Tuning a nanobody against ChaB, one variant at a time

The target is the cation transport regulator ChaB from Janthinobacterium, in a stretch that may be one domain of the full protein. The binder is a nanobody, a single antibody domain that grips with three loops, CDR1 to CDR3, and here also with part of its framework. Residues are numbered sequentially along each chain shown.

Target sequence: MNKQTEATAEERELIFQRSLSYRQAEKDLQGARDGEGEEAAKAAHKAARNKWRDATDQVARKYEVPRREPP
Starting nanobody: DVQLQESGGGLVQAGGSLRLSCAASGSISDLFFMGWWRQAPGKEREFVARINPLGSTNLADSVKGRFTISIDSAENTLALQMNRLKPEDTAVYYCFAVSLRDYWGQGTQVTVSS

The structures are computed, and so is every outcome: each comes from a prediction model's score of the interface, and none has been tested in the lab.

The site on ChaB combines helices and loops. Its greasy and aromatic part includes Ile15, Phe16, Tyr22, Trp52, Ala60 and Tyr63. Around it sit basic residues (Arg12, Arg23, Arg49, Arg61, Arg67, Arg68) and acidic ones (Glu6, Asp57, Glu64), with prolines in the tail. In the starting model, the nanobody's Phe32 and Phe33 cover the greasy part, Arg50 pairs with Asp57 and Glu64, and Asp102 pairs with Arg12. Each variant below is built on the running best and compared with it.

1. The first variant combines Ser56 to Ala, Phe96 to Leu and Arg101 to Ser. In the starting design, Ser56 in CDR2 hydrogen-bonds to the target's Asp57, Phe96 in CDR3 packs against Tyr63, and Arg101 only grazes Arg12. With all three tried together, binding to the target rises, per model, and the trio becomes the running best. Ala56 has no steady contact, Leu96 still rests on Tyr63, and the backbone of Ser101 now hydrogen-bonds to Arg12. One likely contributor is the removal of a positive charge beside the positive Arg12, though the three edits can't be separated.

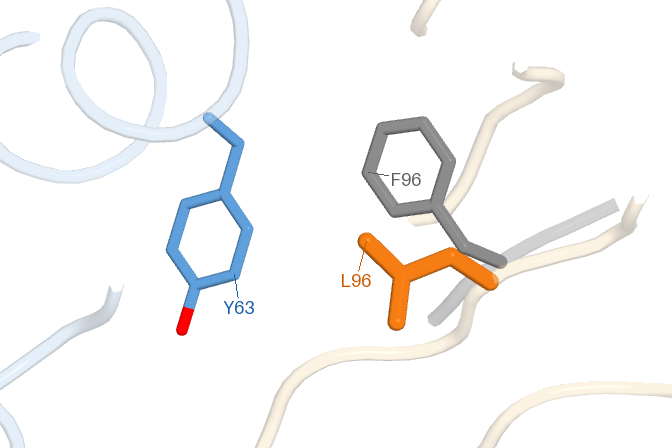
Phe96 to Leu beside the target's Tyr63, with the old side chain in gray, the new one in orange and the target in blue. Each close-up shows one of several predicted models, with close polar atoms joined by dashes; a bond that most other predictions lack is treated as absent in the text.

2. Next come Asp30 to Ser and Ala56 to Ser. Asp30, in CDR1, forms a salt bridge with the target's Arg23, while Ala56 touches nothing steadily. The pair leaves predicted binding about unchanged, so neither replacement is carried forward. Ser30 loses the salt bridge and only brushes Phe16, and Ser56 doesn't recover a steady contact. The salt bridge may therefore be worth little here, unless the change at 56 offsets its loss.

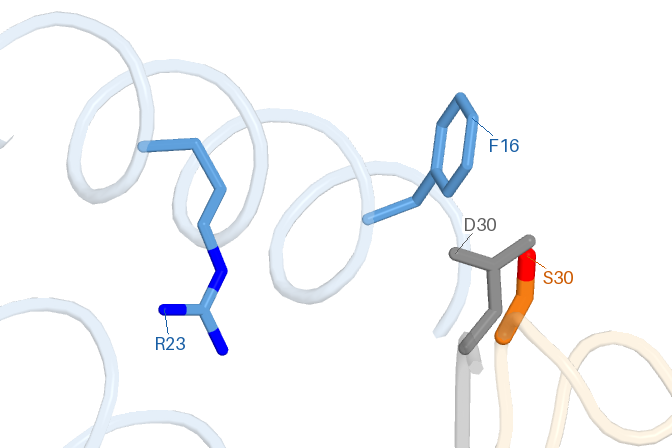
Asp30 to Ser, near the target's Phe16 and Arg23.

3. This variant pairs Leu54 to Met with Asn58 to Arg, both in CDR2. Leu54 packs on the target's Tyr22, Arg49, Trp52 and Arg53, and Asn58 hydrogen-bonds to Glu64. The grip of the variant on the target tightens in the prediction, and both replacements join the running best. Met54 keeps Tyr22, Arg49 and Trp52 but gives up Arg53. Arg58 is modelled close to Arg61, a like charge, which doesn't explain a gain. Acidic Glu64 is in the same neighbourhood and may favor a positive side chain.

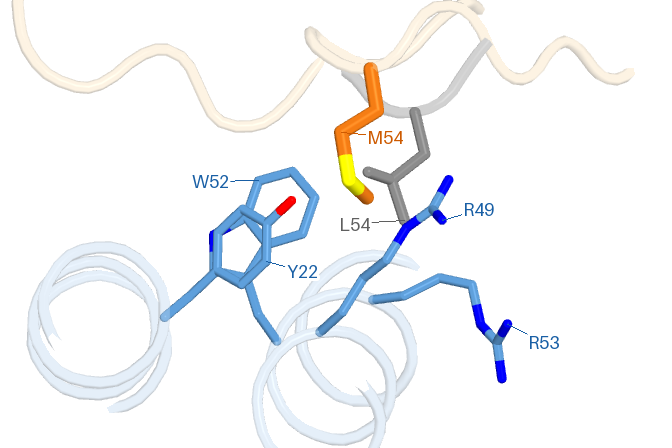
Leu54 to Met, among the target's Tyr22, Arg49, Trp52 and Arg53.

4. Three replacements arrive together: Asp30 to Asn, Asn52 to Ala and Met54 to Leu, the last restoring the starting residue. Asp30 packs on Phe16 and pairs with Arg23, the binder's Asn52 just reaches the target's Trp52, and Met54 lies on Tyr22, Arg49 and Trp52. The variant shows better predicted binding and becomes the running best. Asn30 keeps Phe16 without the salt bridge, Ala52 has no steady contact, and Leu54 covers the same three residues as Met54. Phe33 also gains Thr56. Losing a polar side chain next to an aromatic ring may help, but no single edit can be credited.

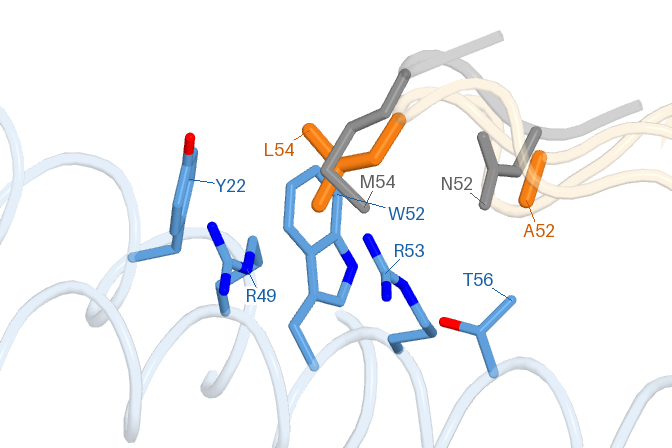
Met54 to Leu and Asn52 to Ala, near the target's Tyr22, Arg49, Trp52, Arg53 and Thr56.

5. Now the greasy contacts change: Phe32 to Trp, Phe33 to Leu and Leu54 to Val. Phe32 packs on Arg12, Ile15 and Phe16; Phe33 on Thr56, Ala60 and Tyr63; Leu54 on Tyr22, Arg49 and Trp52. If these are applied to the binder, binding is predicted to go down sharply, and the running best stays. Trp32 keeps Ile15 but trades Arg12 and Phe16 for Ala7 and Val59. Leu33 loses Thr56, and Val54 swaps Tyr22 for Arg53. A plausible reading is a mismatch in size, with one side chain too bulky and two too small.

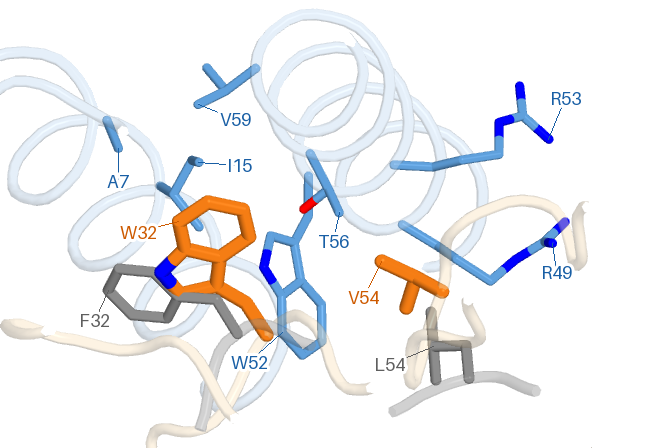
Phe32 to Trp and Leu54 to Val, near the target's Ala7, Ile15, Arg49, Trp52, Arg53, Thr56 and Val59.

6. Here Phe33 to Met is joined by Pro53 to Leu. Phe33 touches Thr56, Ala60 and Tyr63, and Pro53 sits on the target's Trp52. Tried together, they make binding to the target drop steeply, per model, and neither is kept. Met33 holds Ala60 and Tyr63 but not Thr56, while Leu53 still meets Trp52. Nearby, Phe32 leaves Arg12 and Phe16 for Thr56 and Val59, and Gln39 loses its hydrogen bond to the backbone of Arg68. Methionine has no aromatic ring, which may be part of what position 33 misses.

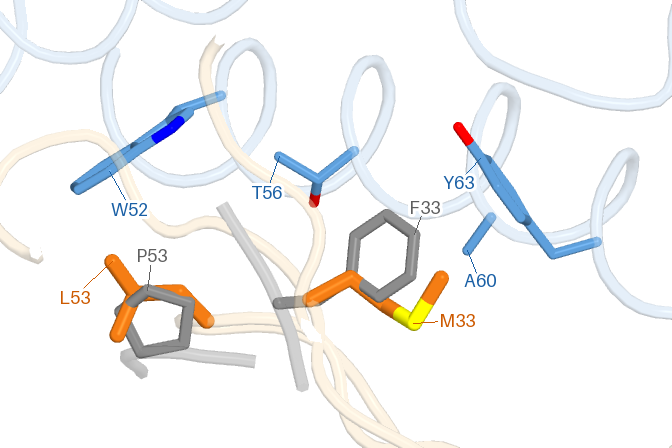
Phe33 to Met and Pro53 to Leu, around the target's Trp52, Thr56, Ala60 and Tyr63.

7. Three CDR3 replacements follow: Leu96 to Met, Ser101 to Tyr and Asp102 to Glu. Leu96 packs on Tyr63, and the backbone of Ser101 hydrogen-bonds to Arg12. Asp102 forms a salt bridge with Arg12 and a hydrogen bond with Tyr63, despite lying near acidic Glu6. The trio weakens predicted binding by a wide margin, and the running best is unchanged. Met96 stays on Tyr63, but Tyr101 scarcely reaches Arg12, and Glu102 keeps Tyr63 while losing the salt bridge. Glutamate has aspartate's charge but is longer, so size may matter here as well as charge.

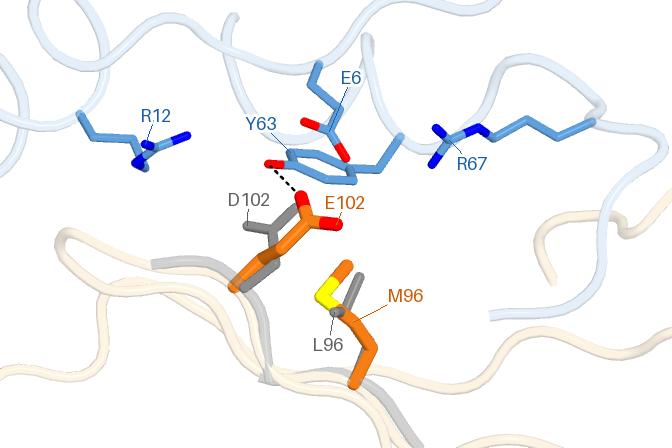
Asp102 to Glu and Leu96 to Met, near the target's Glu6, Arg12, Tyr63 and Arg67.

8. Asn30 to Asp, Leu96 to Phe and Ser101 to Arg bring back the starting residue at three positions. Asn30 packs on Phe16, Leu96 on Tyr63, and Ser101 bonds to Arg12 through its backbone. The variant's predicted grip on the target loosens greatly, and nothing is carried forward. Asp30 regains its salt bridge with Arg23 but leaves Phe16, Phe96 hardly meets Tyr63, and Arg101 keeps the backbone bond. Arg101 again places like charge near Arg12, a possible part of the cost.

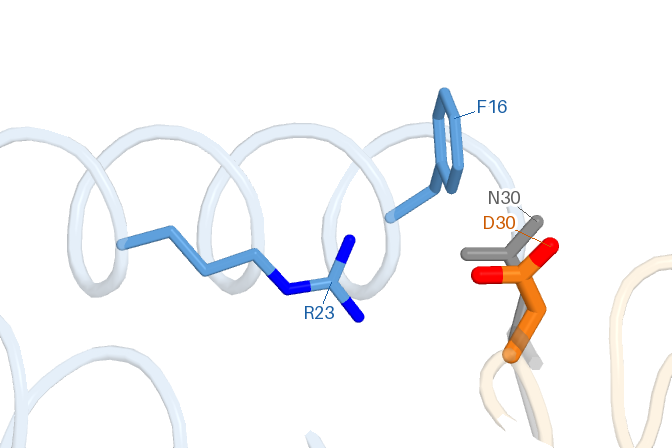
Asn30 to Asp, near the target's Phe16 and Arg23.

9. This variant takes Asn30 to Asp and Leu96 to Phe again, now with Ala52 to Ser. Asn30 rests on Phe16, Ala52 has no steady contact, and Leu96 packs on Tyr63. It shows much poorer predicted binding, so the running best stands. Asp30 now has both Phe16 and the Arg23 salt bridge, Ser52 finds no steady partner, and Phe96 loses Tyr63 altogether. The larger ring at 96 may simply fit less well than leucine, though the other edits could share the blame.

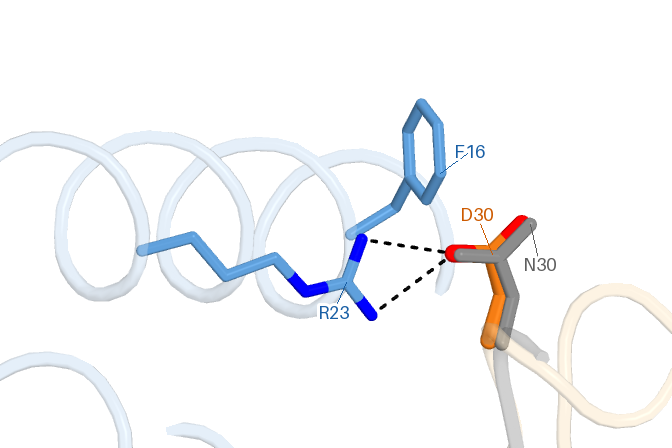
Asn30 to Asp in a second setting, with the target's Phe16 and Arg23.

10. Leu100 to Gly and Asp102 to Arg come next. Leu100 only skims Arg12, whereas Asp102 pairs with Arg12 and bonds to Tyr63. If both are applied, binding is expected to go down by a large amount, and the running best remains. Gly100 still skims Arg12. Arg102 builds a new set of contacts, with a salt bridge to Glu6, a hydrogen bond to Thr5 and packing on Tyr63. It can't pair with Arg12, however, since both are positive, and that loss may outweigh the gains.

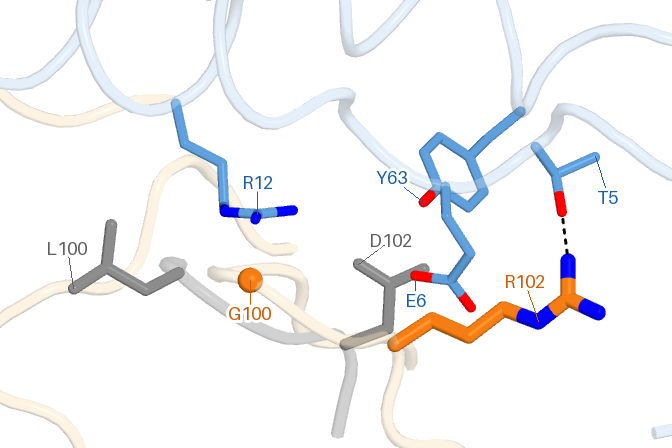
Asp102 to Arg and Leu100 to Gly, near the target's Thr5, Glu6, Arg12 and Tyr63.

11. The replacements here are Phe33 to Ser, Pro53 to Val and Leu100 to Ile. Phe33 covers Thr56, Ala60 and Tyr63, Pro53 meets the target's Trp52, and Leu100 lightly touches Arg12. Tried together, they cause binding to drop far, per model, and none is kept. The model doesn't settle on a trustworthy placement, so there are no new contacts to interpret. Putting a small polar serine where a large aromatic met a greasy surface is a reasonable suspect, but only that.

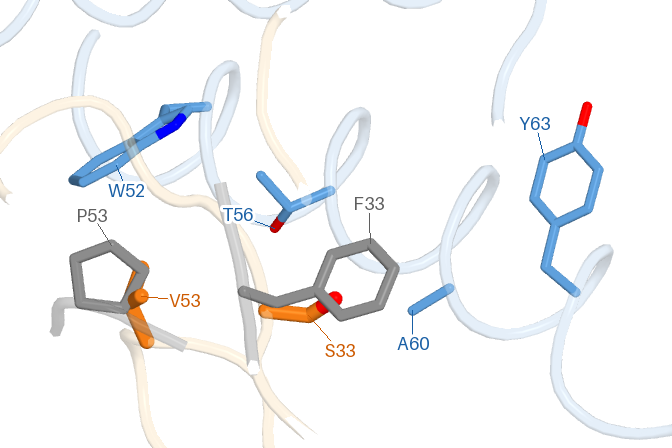
Phe33 to Ser and Pro53 to Val, by the target's Trp52, Thr56, Ala60 and Tyr63.

12. Back in CDR3, the edits are Leu96 to Pro, Ser99 to Arg and Ser101 to Asn. Leu96 packs on Tyr63, and Ser99 and Ser101 both hydrogen-bond to Arg12 through their backbones. Together the three weaken predicted binding severely, and the running best holds. Again the predicted placement is too uncertain to read contacts from. Arg99 would bring positive charge towards Arg12, which may count against it, but the model can't show which replacement matters.

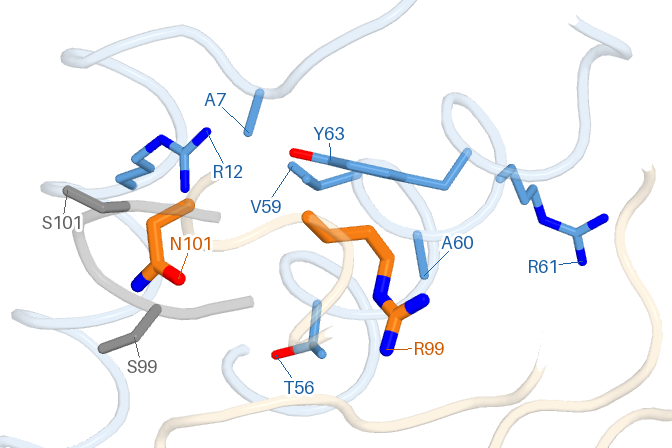
Ser99 to Arg and Ser101 to Asn, laid onto the earlier design's pose near the target's Ala7, Arg12, Thr56, Val59, Ala60, Arg61 and Tyr63.

13. Arg50 to Ser is paired with Val98 to Ile. Arg50, in CDR2, forms salt bridges with Asp57 and Glu64 and packs on Ala60, although it lies close to Arg61. Val98 packs on Tyr63. The variant's grip on the target loosens heavily in the prediction, and neither replacement is adopted. Ser50 has no steady contact, while Ile98 stays on Tyr63. The loss of a positive charge facing two acids is the likeliest reason, though the change at 98 isn't isolated.

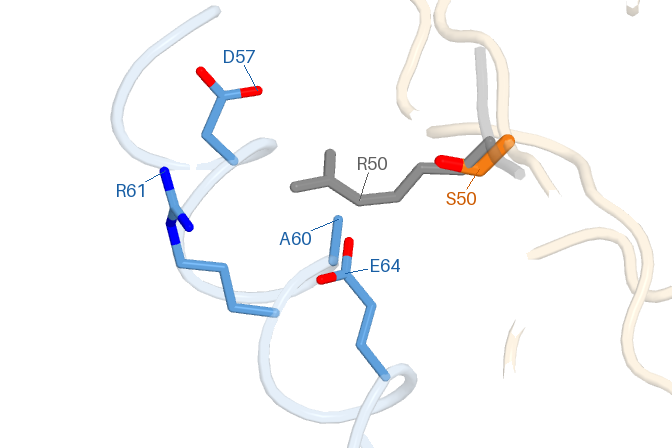
Arg50 to Ser, near the target's Asp57, Ala60, Arg61 and Glu64.

14. This variant carries Ala52 to Ser, Leu96 to Phe and Ser101 to Asn. Ala52 lacks a steady contact, Leu96 packs on Tyr63, and Ser101 bonds to Arg12 by its backbone. It shows far poorer predicted binding, and the running best stays put. Asn101 keeps the backbone bond, Ser52 gains nothing steady, and Phe96 scarcely meets Tyr63. In the framework, Gln39 loses its bond to the backbone of Arg68, and Arg45 no longer packs on Arg67. The weaker contact at 96 may contribute.

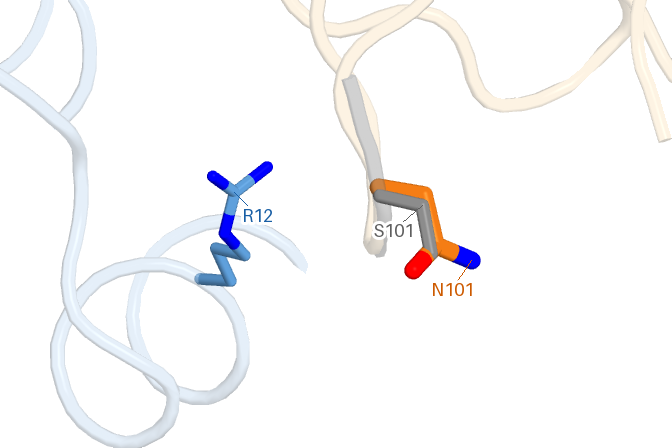
Ser101 to Asn, beside the target's Arg12.

15. Ala52 to Ser and Leu96 to Phe appear again, this time with Ser99 to Thr. The earlier residues are an idle Ala52, Leu96 on Tyr63, and Ser99 with its backbone bond to Arg12. If all three are applied, binding is predicted to go down markedly, so none is carried forward. Thr99 retains the backbone bond and Leu100 now packs on Arg12, but Phe96 loses Tyr63 and Ser52 remains without a steady contact. With the bond at 99 intact, the lost contact at 96 is the more visible change.

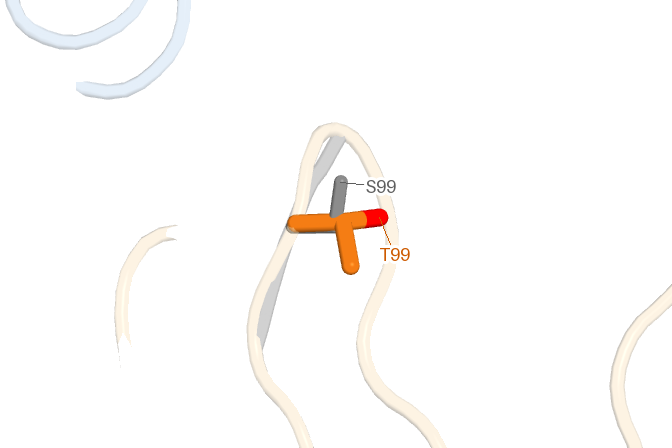
Ser99 to Thr, with no target residue close enough to be drawn.

16. The next set is Asn30 to Ala, Ser99 to Ala and Asp102 to Ile. Asn30 packs on Phe16, Ser99 bonds to Arg12 through its backbone, and Asp102 holds Arg12 and Tyr63. Tried together, they make binding fall a long way, per model, and the running best is kept. Ala30 still touches Phe16, but Ala99 barely reaches Arg12. Ile102 packs on Glu6, Ala7 and Arg12 without the salt bridge. An uncharged side chain can't pair with Arg12, which probably hurts.

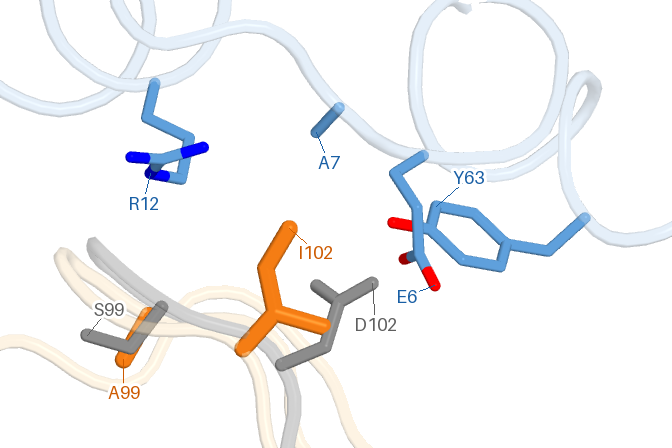
Asp102 to Ile and Ser99 to Ala, near the target's Glu6, Ala7, Arg12 and Tyr63.

17. This variant joins Asn30 to Asp, Arg58 to His and Asp102 to Arg. Asn30 packs on Phe16, Arg58 now forms a salt bridge with Glu64 while lying near Arg61, and Asp102 pairs with Arg12 and bonds to Tyr63. The trio weakens predicted binding strongly, and the running best is unchanged. Asp30 regains Arg23, His58 only grazes Asp57, and Arg102 turns to Glu6. The new salt bridges don't appear to make up for those lost at Arg12 and Glu64.

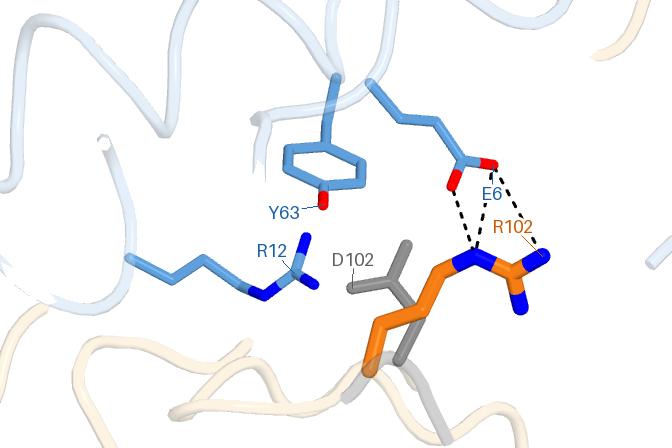
Asp102 to Arg, near the target's Glu6, Arg12 and Tyr63.

The overall best is therefore the design reached at the fourth variant. It differs from the start by Asp30 to Asn, Asn52 to Ala, Ser56 to Ala, Asn58 to Arg, Phe96 to Leu and Arg101 to Ser, and its predicted binding is far better than the starting design's.

Final nanobody: DVQLQESGGGLVQAGGSLRLSCAASGSISNLFFMGWWRQAPGKEREFVARIAPLGATRLADSVKGRFTISIDSAENTLALQMNRLKPEDTAVYYCLAVSLSDYWGQGTQVTVSS

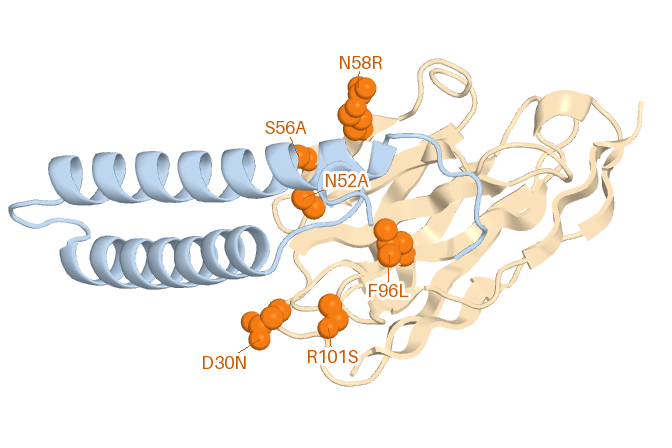
The whole final complex, with the target in pale blue, the nanobody in pale orange and the side chains that differ from the start as orange spheres.

What does this target want from a binder? The predictions favor a greasy, aromatic center: Phe32 over Arg12, Ile15 and Phe16, and Phe33 over Thr56, Ala60 and Tyr63. Every variant that changes either one scores far worse, always with other edits present. Beside them, position 54 suits a mid-sized greasy side chain, leucine or methionine, and proline at 53 is the safer choice against the target's Trp52.

Charge needs to match locally. Arg50 faces Asp57 and Glu64, and Arg58 also pairs with Glu64, so positive side chains suit that side. Asp102 faces Arg12, and glutamate, arginine and isoleucine there all appear only in variants that fall far behind. A new salt bridge is no guarantee: the one from Asp30 to Arg23 comes and goes without a matching benefit, and asparagine at 30 is the favored choice.

Near Arg12, the small serines at 99 and 101 contribute through their backbones, and the predictions give no support for larger or positively charged replacements. Leucine is favored at 96, where phenylalanine, methionine and proline occur only in weaker variants once leucine is in place. Alanine at 52 and 56 is enough, with no steady contact needed. Since no edit was tested alone, these are preferences drawn from combinations, and the least certain are those for positions that always changed in company, such as 52 with 96.